The target is a transamidase GatB domain protein: MTIKERLNNDIKEAMRAKEKELLTTLRLITAAVKQVEVDERIEVDDERMLVILDKMSKQRKESIAQYEKANRDDLVAQEQFELDVLKNYLPEPLSAVEIEKMINTAITETGATKMADMGKVMALLKPNLQGRADMAQVSALIKAKLN

The starting design is a 94-residue minibinder: MSEEERKEIRKEAREEAKKIGKKIAEEYGQEEEAAEFYRLMEAMIEAGLDEAAKDAVDDLADARNPHPLIPDIIKDYKEEFEEQKKELEEEESQ

Structure prediction before any mutation:
């Protein structure tokens, strides 16, 4: 079952359950997918879906940080709800141990020794880490190892 | 649910369907979608699914829905209506 198929099923369940806030959030995902399909003239598969979902999650995390600084706990709760819904469609996050192991392997395979090699290491890691790790944290860890 | 409550739900559904149908047809240029939704809403009411008709109208009228999703939303409610209609037919034939 594709992520898109699962999303469609969840929309129907939310309609039956009259869960309006959940339904609205699921439709934000559908709208983002439809926009990409129109703009890029593609059919979104699971790999592209993970990119879309990760971008949407990052936007919510950024909004939460802003609303926390503004002491807007009501808006934080709303964004956190949406973020939690998005997480249901992403793969299980990698542990810190798993991420470090993958970073070490990628450094070895690329032969990276200097900060100028960061791009090569990130390019190798990105397909395997998309949606499973905070790429800013991954970048920081690579930086520490290439220091 | 009382007969009077059902009549009020039906009235509200029809009033709101007129408003959102005009918006879909005139502001979004989606005249066929508006007509399809009217037929769906009236079919739900005729089948005795007054609350389901009201829910569909309220959902479609939600300002947070982007108008490119209107055909998808209507399709979802058509599928839901067919399932509910099938369940009613099975209950009536017992």

The site is largely helical and rich in positive charge. Target residues K12, R16, K18, K20, R27 and K34 offer partners for acids, while M15, L23, L28 and A31 offer nonpolar surface. The binder meets them with helix 3, helix 4 and the connecting loop. Its D59 and I73 both engage target R27, and its D76 and Y77 lie against target M15.

All structures here are predicted, and the binding outcomes are computed from them rather than measured. Each variant is made from the baseline, the best design so far, and compared with it.

## D62→L and I73→E

With D62→L and I73→E, the predicted affinity of the binder falls sharply. In helix 3, D62 only grazes target T24, whereas leucine lies against target K20. In helix 4, glutamate keeps the isoleucine's contact with target R27, but binder D59 loses its salt bridge to that arginine. The new acid may compete for R27, although the two substitutions are not separated.

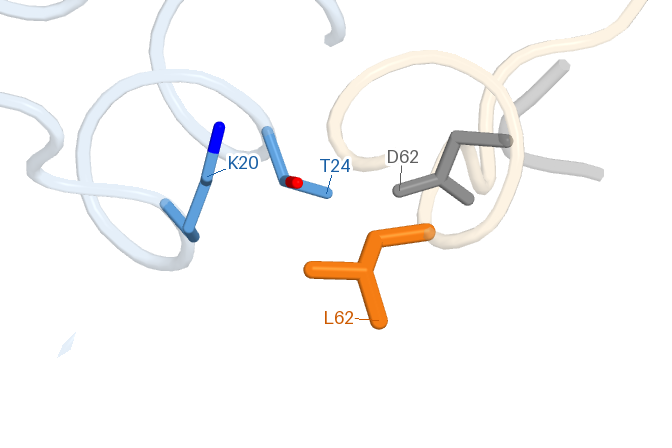
D62→L near target K20 and T24, with the old side chain in gray, the new one in orange and target residues in blue. In every panel, a dashed line is a polar contact in that particular model; the text follows the consensus of the predictions, so the two can differ.

## D76→E

For the D76→E variant, predicted binding deteriorates greatly. The helix 4 aspartate rests against target M15, and with glutamate the binder cannot be placed reliably. Since the charge is conserved, the extra methylene may put the carboxylate where it fits poorly.

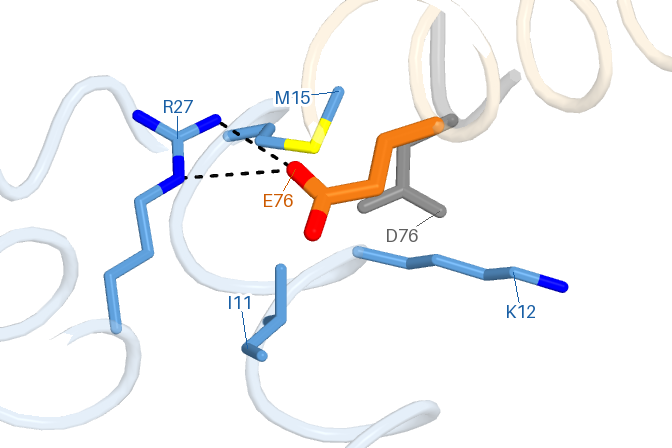
D76→E with target I11, K12, M15 and R27.

## D76→Y

Our model suggests that D76→Y has little effect on recognition of the target. Tyrosine keeps the contact with target M15, reaches K12 and hydrogen-bonds to R16, while binder N65 gains a hydrogen bond to target R27. However, binder E79 loses its salt bridge to K12, and binder E80 its packing against R16. Gains and losses plausibly cancel, and D76 stays.

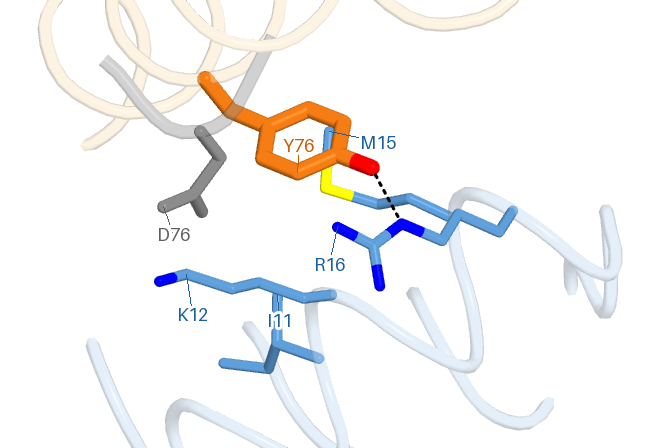
D76→Y with target I11, K12, M15 and R16.

## D62→N

Relative to the baseline, D62→N is predicted to make a better binder. The aspartate brushes target T24, and asparagine only brushes T24 and K20, so the contacts do not explain the gain. A neutral amide may cost less to desolvate at the interface edge. This variant becomes the baseline.

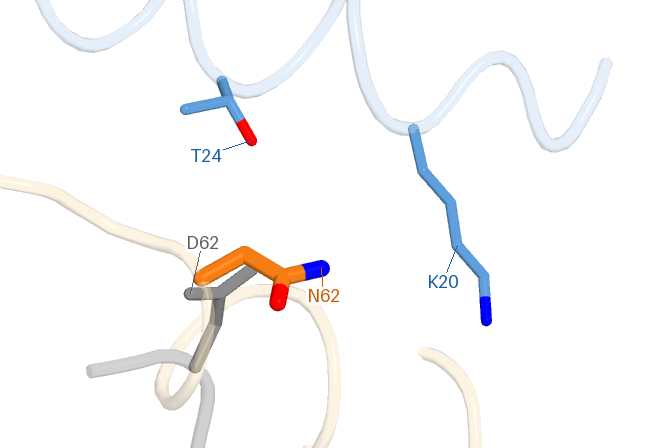
D62→N beside target K20 and T24.

## Y77→F

Carrying Y77→F, the binder is expected to bind the target far less readily. The helix 4 tyrosine sits against target M15, and phenylalanine yields no dependable binding arrangement. Only the hydroxyl is removed, which suggests a polar role that the methionine contact does not reveal.

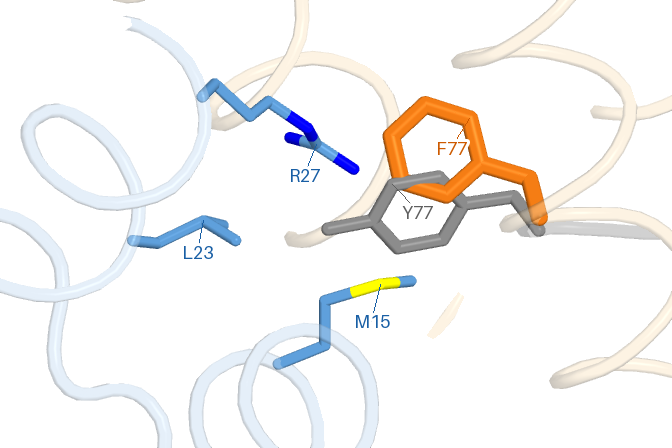
Y77→F with target M15, L23 and R27.

## D59→I

Variant D59→I is computed to be strongly affinity-lowering. From helix 3, the aspartate fits against target L23 and R27 and forms a salt bridge with the arginine. Isoleucine leaves the binder's placement uncertain, probably because a branched hydrocarbon cannot replace that charge pairing.

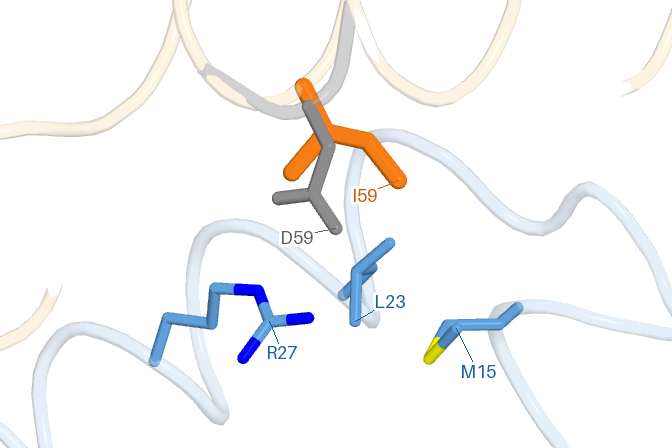
D59→I, laid onto the earlier design's pose, with target M15, L23 and R27.

## R64→K and E80→I

With R64→K and E80→I, modelled affinity rises. In the loop, lysine keeps the arginine's salt bridge to target E82 and adds packing against target L28. In helix 4, position 80 trades a salt bridge with target R16 for nonpolar contact with M15. Binder P68 also meets target K34. Added packing may explain the gain, but neither substitution can be credited alone. Both enter the baseline.

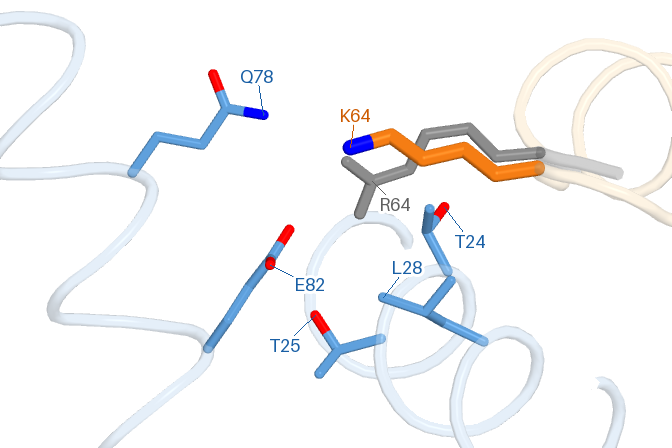
R64→K with target T24, T25, L28, Q78 and E82.

## D58→E and D72→W

For the variant with D58→E and D72→W, predicted binding deteriorates. Either acid at helix 3 position 58 pairs with target K20. In helix 4, tryptophan replaces a salt bridge to target K34 with packing, and binder P68 and L69 lose contact with that lysine. This makes position 72 the likelier cause, though it is not tested alone.

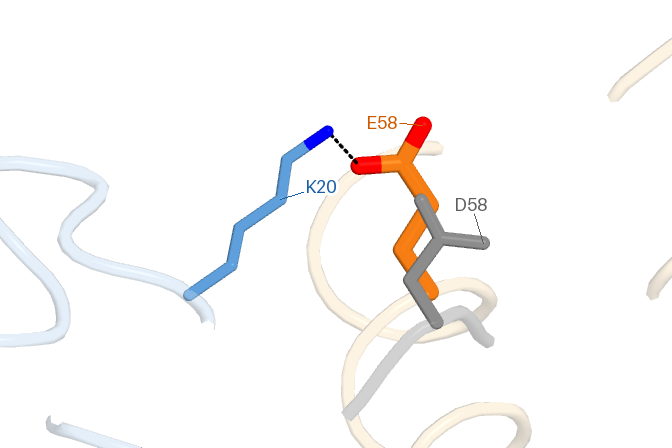
D58→E beside target K20.

## D58→Y and D59→W

Our model suggests that D58→Y with D59→W severely hinders recognition. The two aspartates form salt bridges with target K20 and R27, respectively, and the aromatic pair gives no credible complex. Lost charge and added bulk could both contribute.

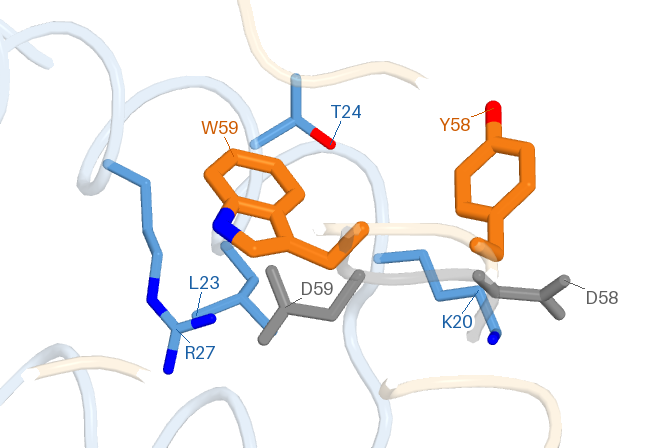
D58→Y and D59→W with target K20, L23, T24 and R27.

## D59→Y

Relative to the baseline, D59→Y is predicted to make a much poorer binder. Aspartate touches target L23 and pairs with R27, whereas the tyrosine variant has no well-defined position on the target. An aromatic replacement thus fares like an aliphatic one, pointing to a need for the small acid.

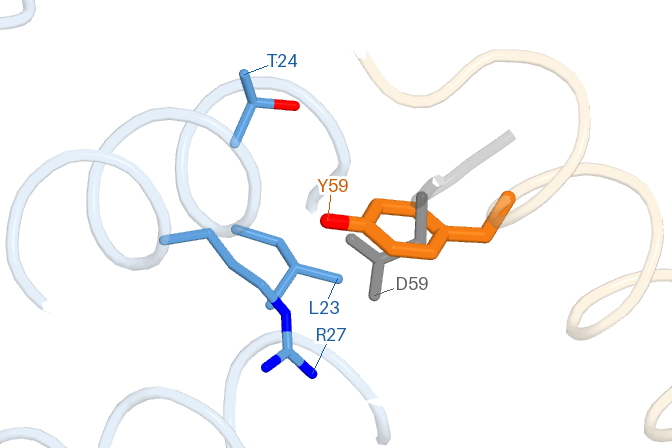
D59→Y with target L23, T24 and R27.

## I73→W

Carrying I73→W, the binder is expected to bind far less readily. Isoleucine lies against target R27, but the larger tryptophan hardly reaches it, and binder L69 loses contact with target K34. The rigid indole seems unable to fit where the compact side chain does.

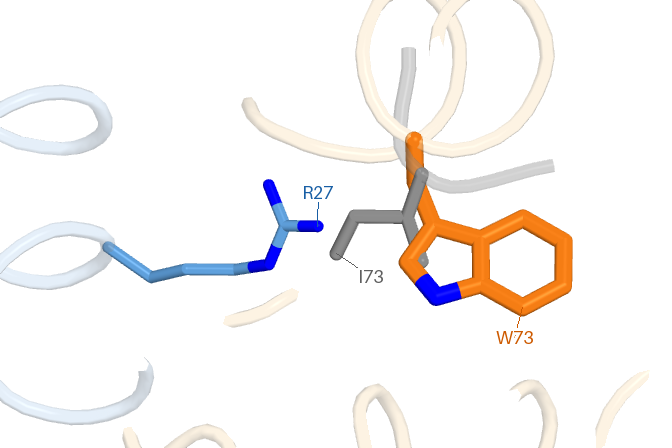
I73→W beside target R27.

## I73→Q

Variant I73→Q is modelled as strongly affinity-lowering. Glutamine still contacts target R27, and binder N62, P66 and I80 gain interactions with target T24, A31 and R16, respectively. Yet binder L69 no longer rests against R27, and two salt bridges disappear, from binder D72 to target K34 and from binder D76 to R27. Isoleucine may provide a nonpolar support that keeps this network aligned.

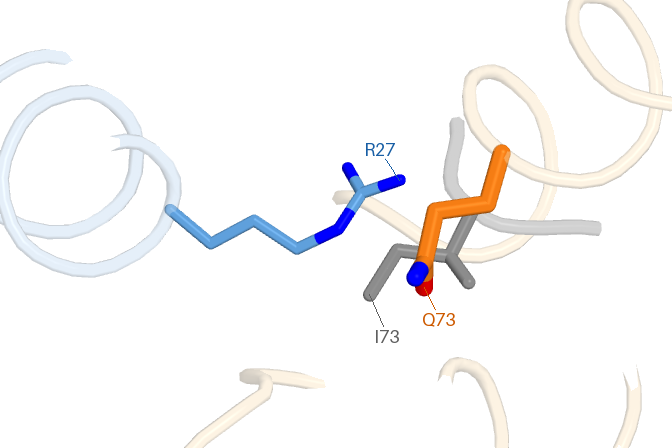
I73→Q beside target R27.

## K64→R and I80→L

With K64→R and I80→L, predicted affinity stays about where it was. Arginine retains the contact with target L28 and the salt bridge to target E82, though it approaches the like charge of target R60. Leucine meets target M15 as isoleucine does. These conservative exchanges appear tolerable together, and the baseline keeps K64 and I80.

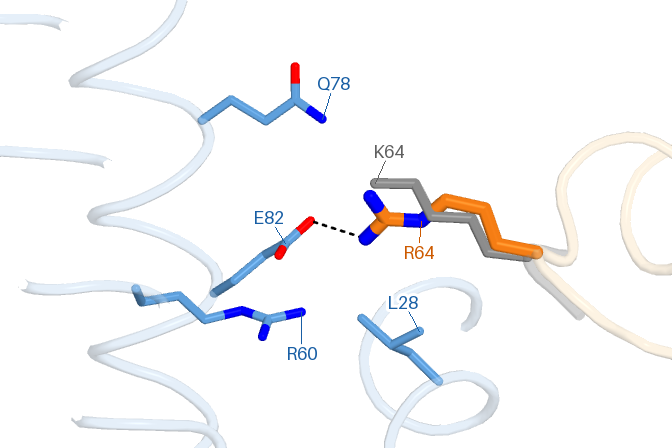
K64→R with target L28, R60, Q78 and E82.

## P68→L

For the P68→L variant, computed binding improves. Near the start of helix 4, proline contacts target K34, whereas leucine settles against target A31 and Q35. Binder L69 loses its own contact with K34, but the longer nonpolar side chain at 68 apparently covers enough surface to outweigh this. L68 joins the baseline.

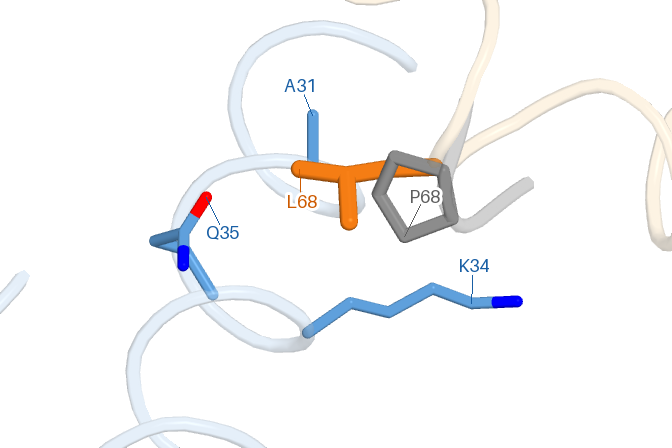
P68→L with target A31, K34 and Q35.

## N65→G

Our model suggests that N65→G scarcely affects recognition. The loop asparagine only skims target A31, and glycine makes no consistent contact, so there is probably little to lose. N65 is retained.

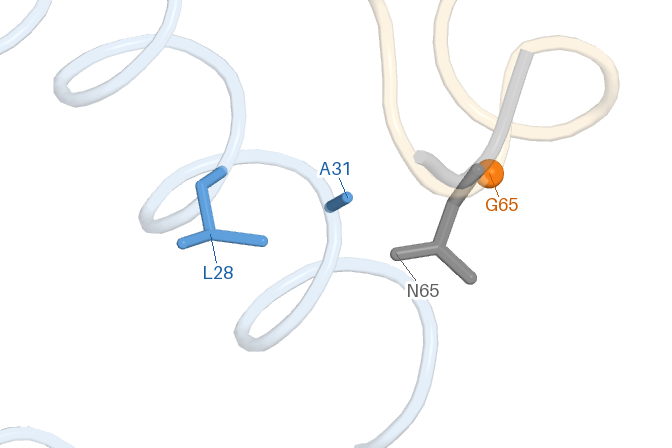
N65→G near target L28 and A31.

## N62→G

Relative to the baseline, N62→G is predicted to make a roughly equivalent binder. In this baseline, asparagine rests against target T24, which glycine only grazes. That packing seems to contribute little, consistent with the gain from D62→N arising from removal of the acid. N62 stays.

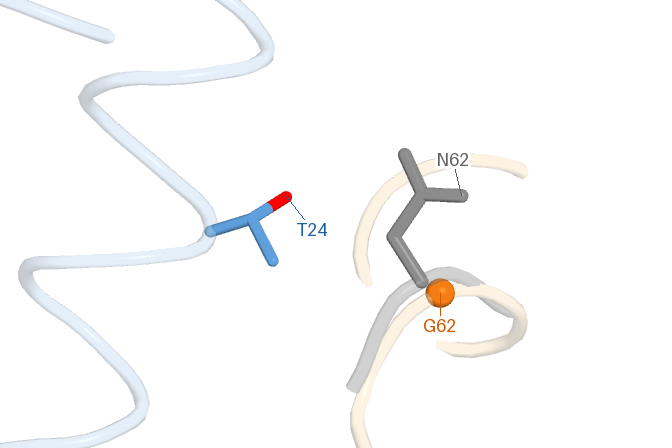
N62→G beside target T24.

## D59→G and D76→T

Carrying D59→G and D76→T, the binder is expected to bind much less readily. Both aspartates form salt bridges with target R27. Glycine hardly touches it, and threonine contacts target K12 and M15. Binder D55 and D58 also lose their bridges to target K18 and K20, and binder K64 leaves target L28. Stripping R27 of both partners may unsettle the wider interface, though each substitution's share is unknown.

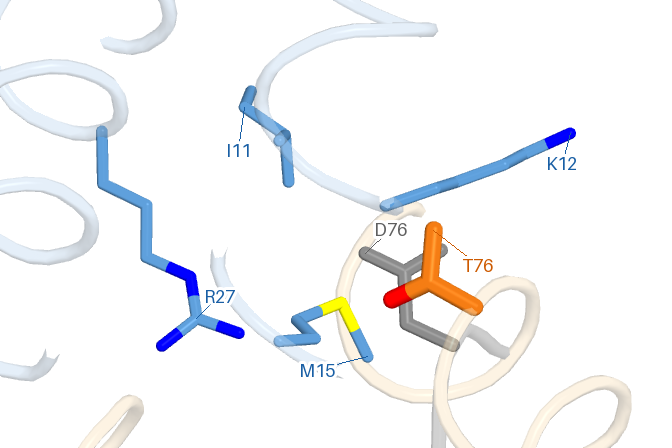
D76→T with target I11, K12, M15 and R27.

## I80→E and K86→E

The variant with I80→E and K86→E is computed to be broadly affinity-preserving. Position 80 goes from packing against target M15 to brushing M15 and R16, while position 86, farther along helix 4, has no consistent target contact in either form. Isoleucine therefore seems dispensable, at least alongside binder E86. The baseline is unchanged.

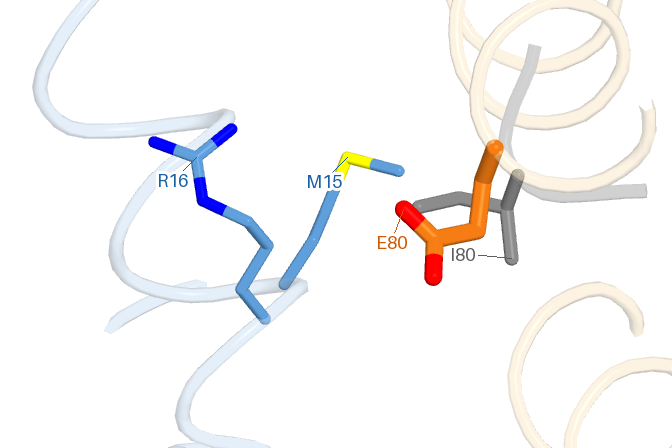
I80→E with target M15 and R16.

## What the target asks of a binder

The best design combines D62→N, R64→K, P68→L and E80→I, and is predicted to bind far better than the start, through a confidently modelled interface: MSEEERKEIRKEAREEAKKIGKKIAEEYGQEEEAAEFYRLMEAMIEAGLDEAAKDAVDDLANAKNPHLLIPDIIKDYKEIFEEQKKELEEEESQ

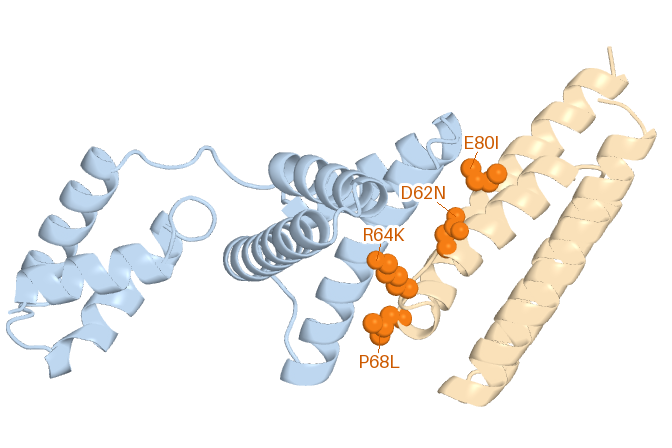
The final complex, with the target in pale blue, the binder in pale orange and side chains that differ from the start as orange spheres.

The predictions favor an interface built around target R27, with the short acid D59 pairing with its charge and the aliphatic L69 and I73 lying against it. Binder D76 also pairs with R27 and, with Y77, covers target M15. Around this center, binder acids meet the target's basic residues: D55 with K18 and K20, D58 with K20, D72 with K34, E79 with K12 and E83 with R16.

At the margins, the predictions favor leucine at binder position 68, against target A31 and Q35, and a small neutral residue at 62. Binder K64 and I80 help as a pair, although both positions accept alternatives, as does 65.

The predictions argue against removing the acid at 59, putting a polar or bulky aromatic residue at 73, and probably replacing the acid at 72 with tryptophan. Chemical similarity is no guarantee: D76→E and Y77→F are both predicted to be very costly, while the much larger change D76→Y is tolerated.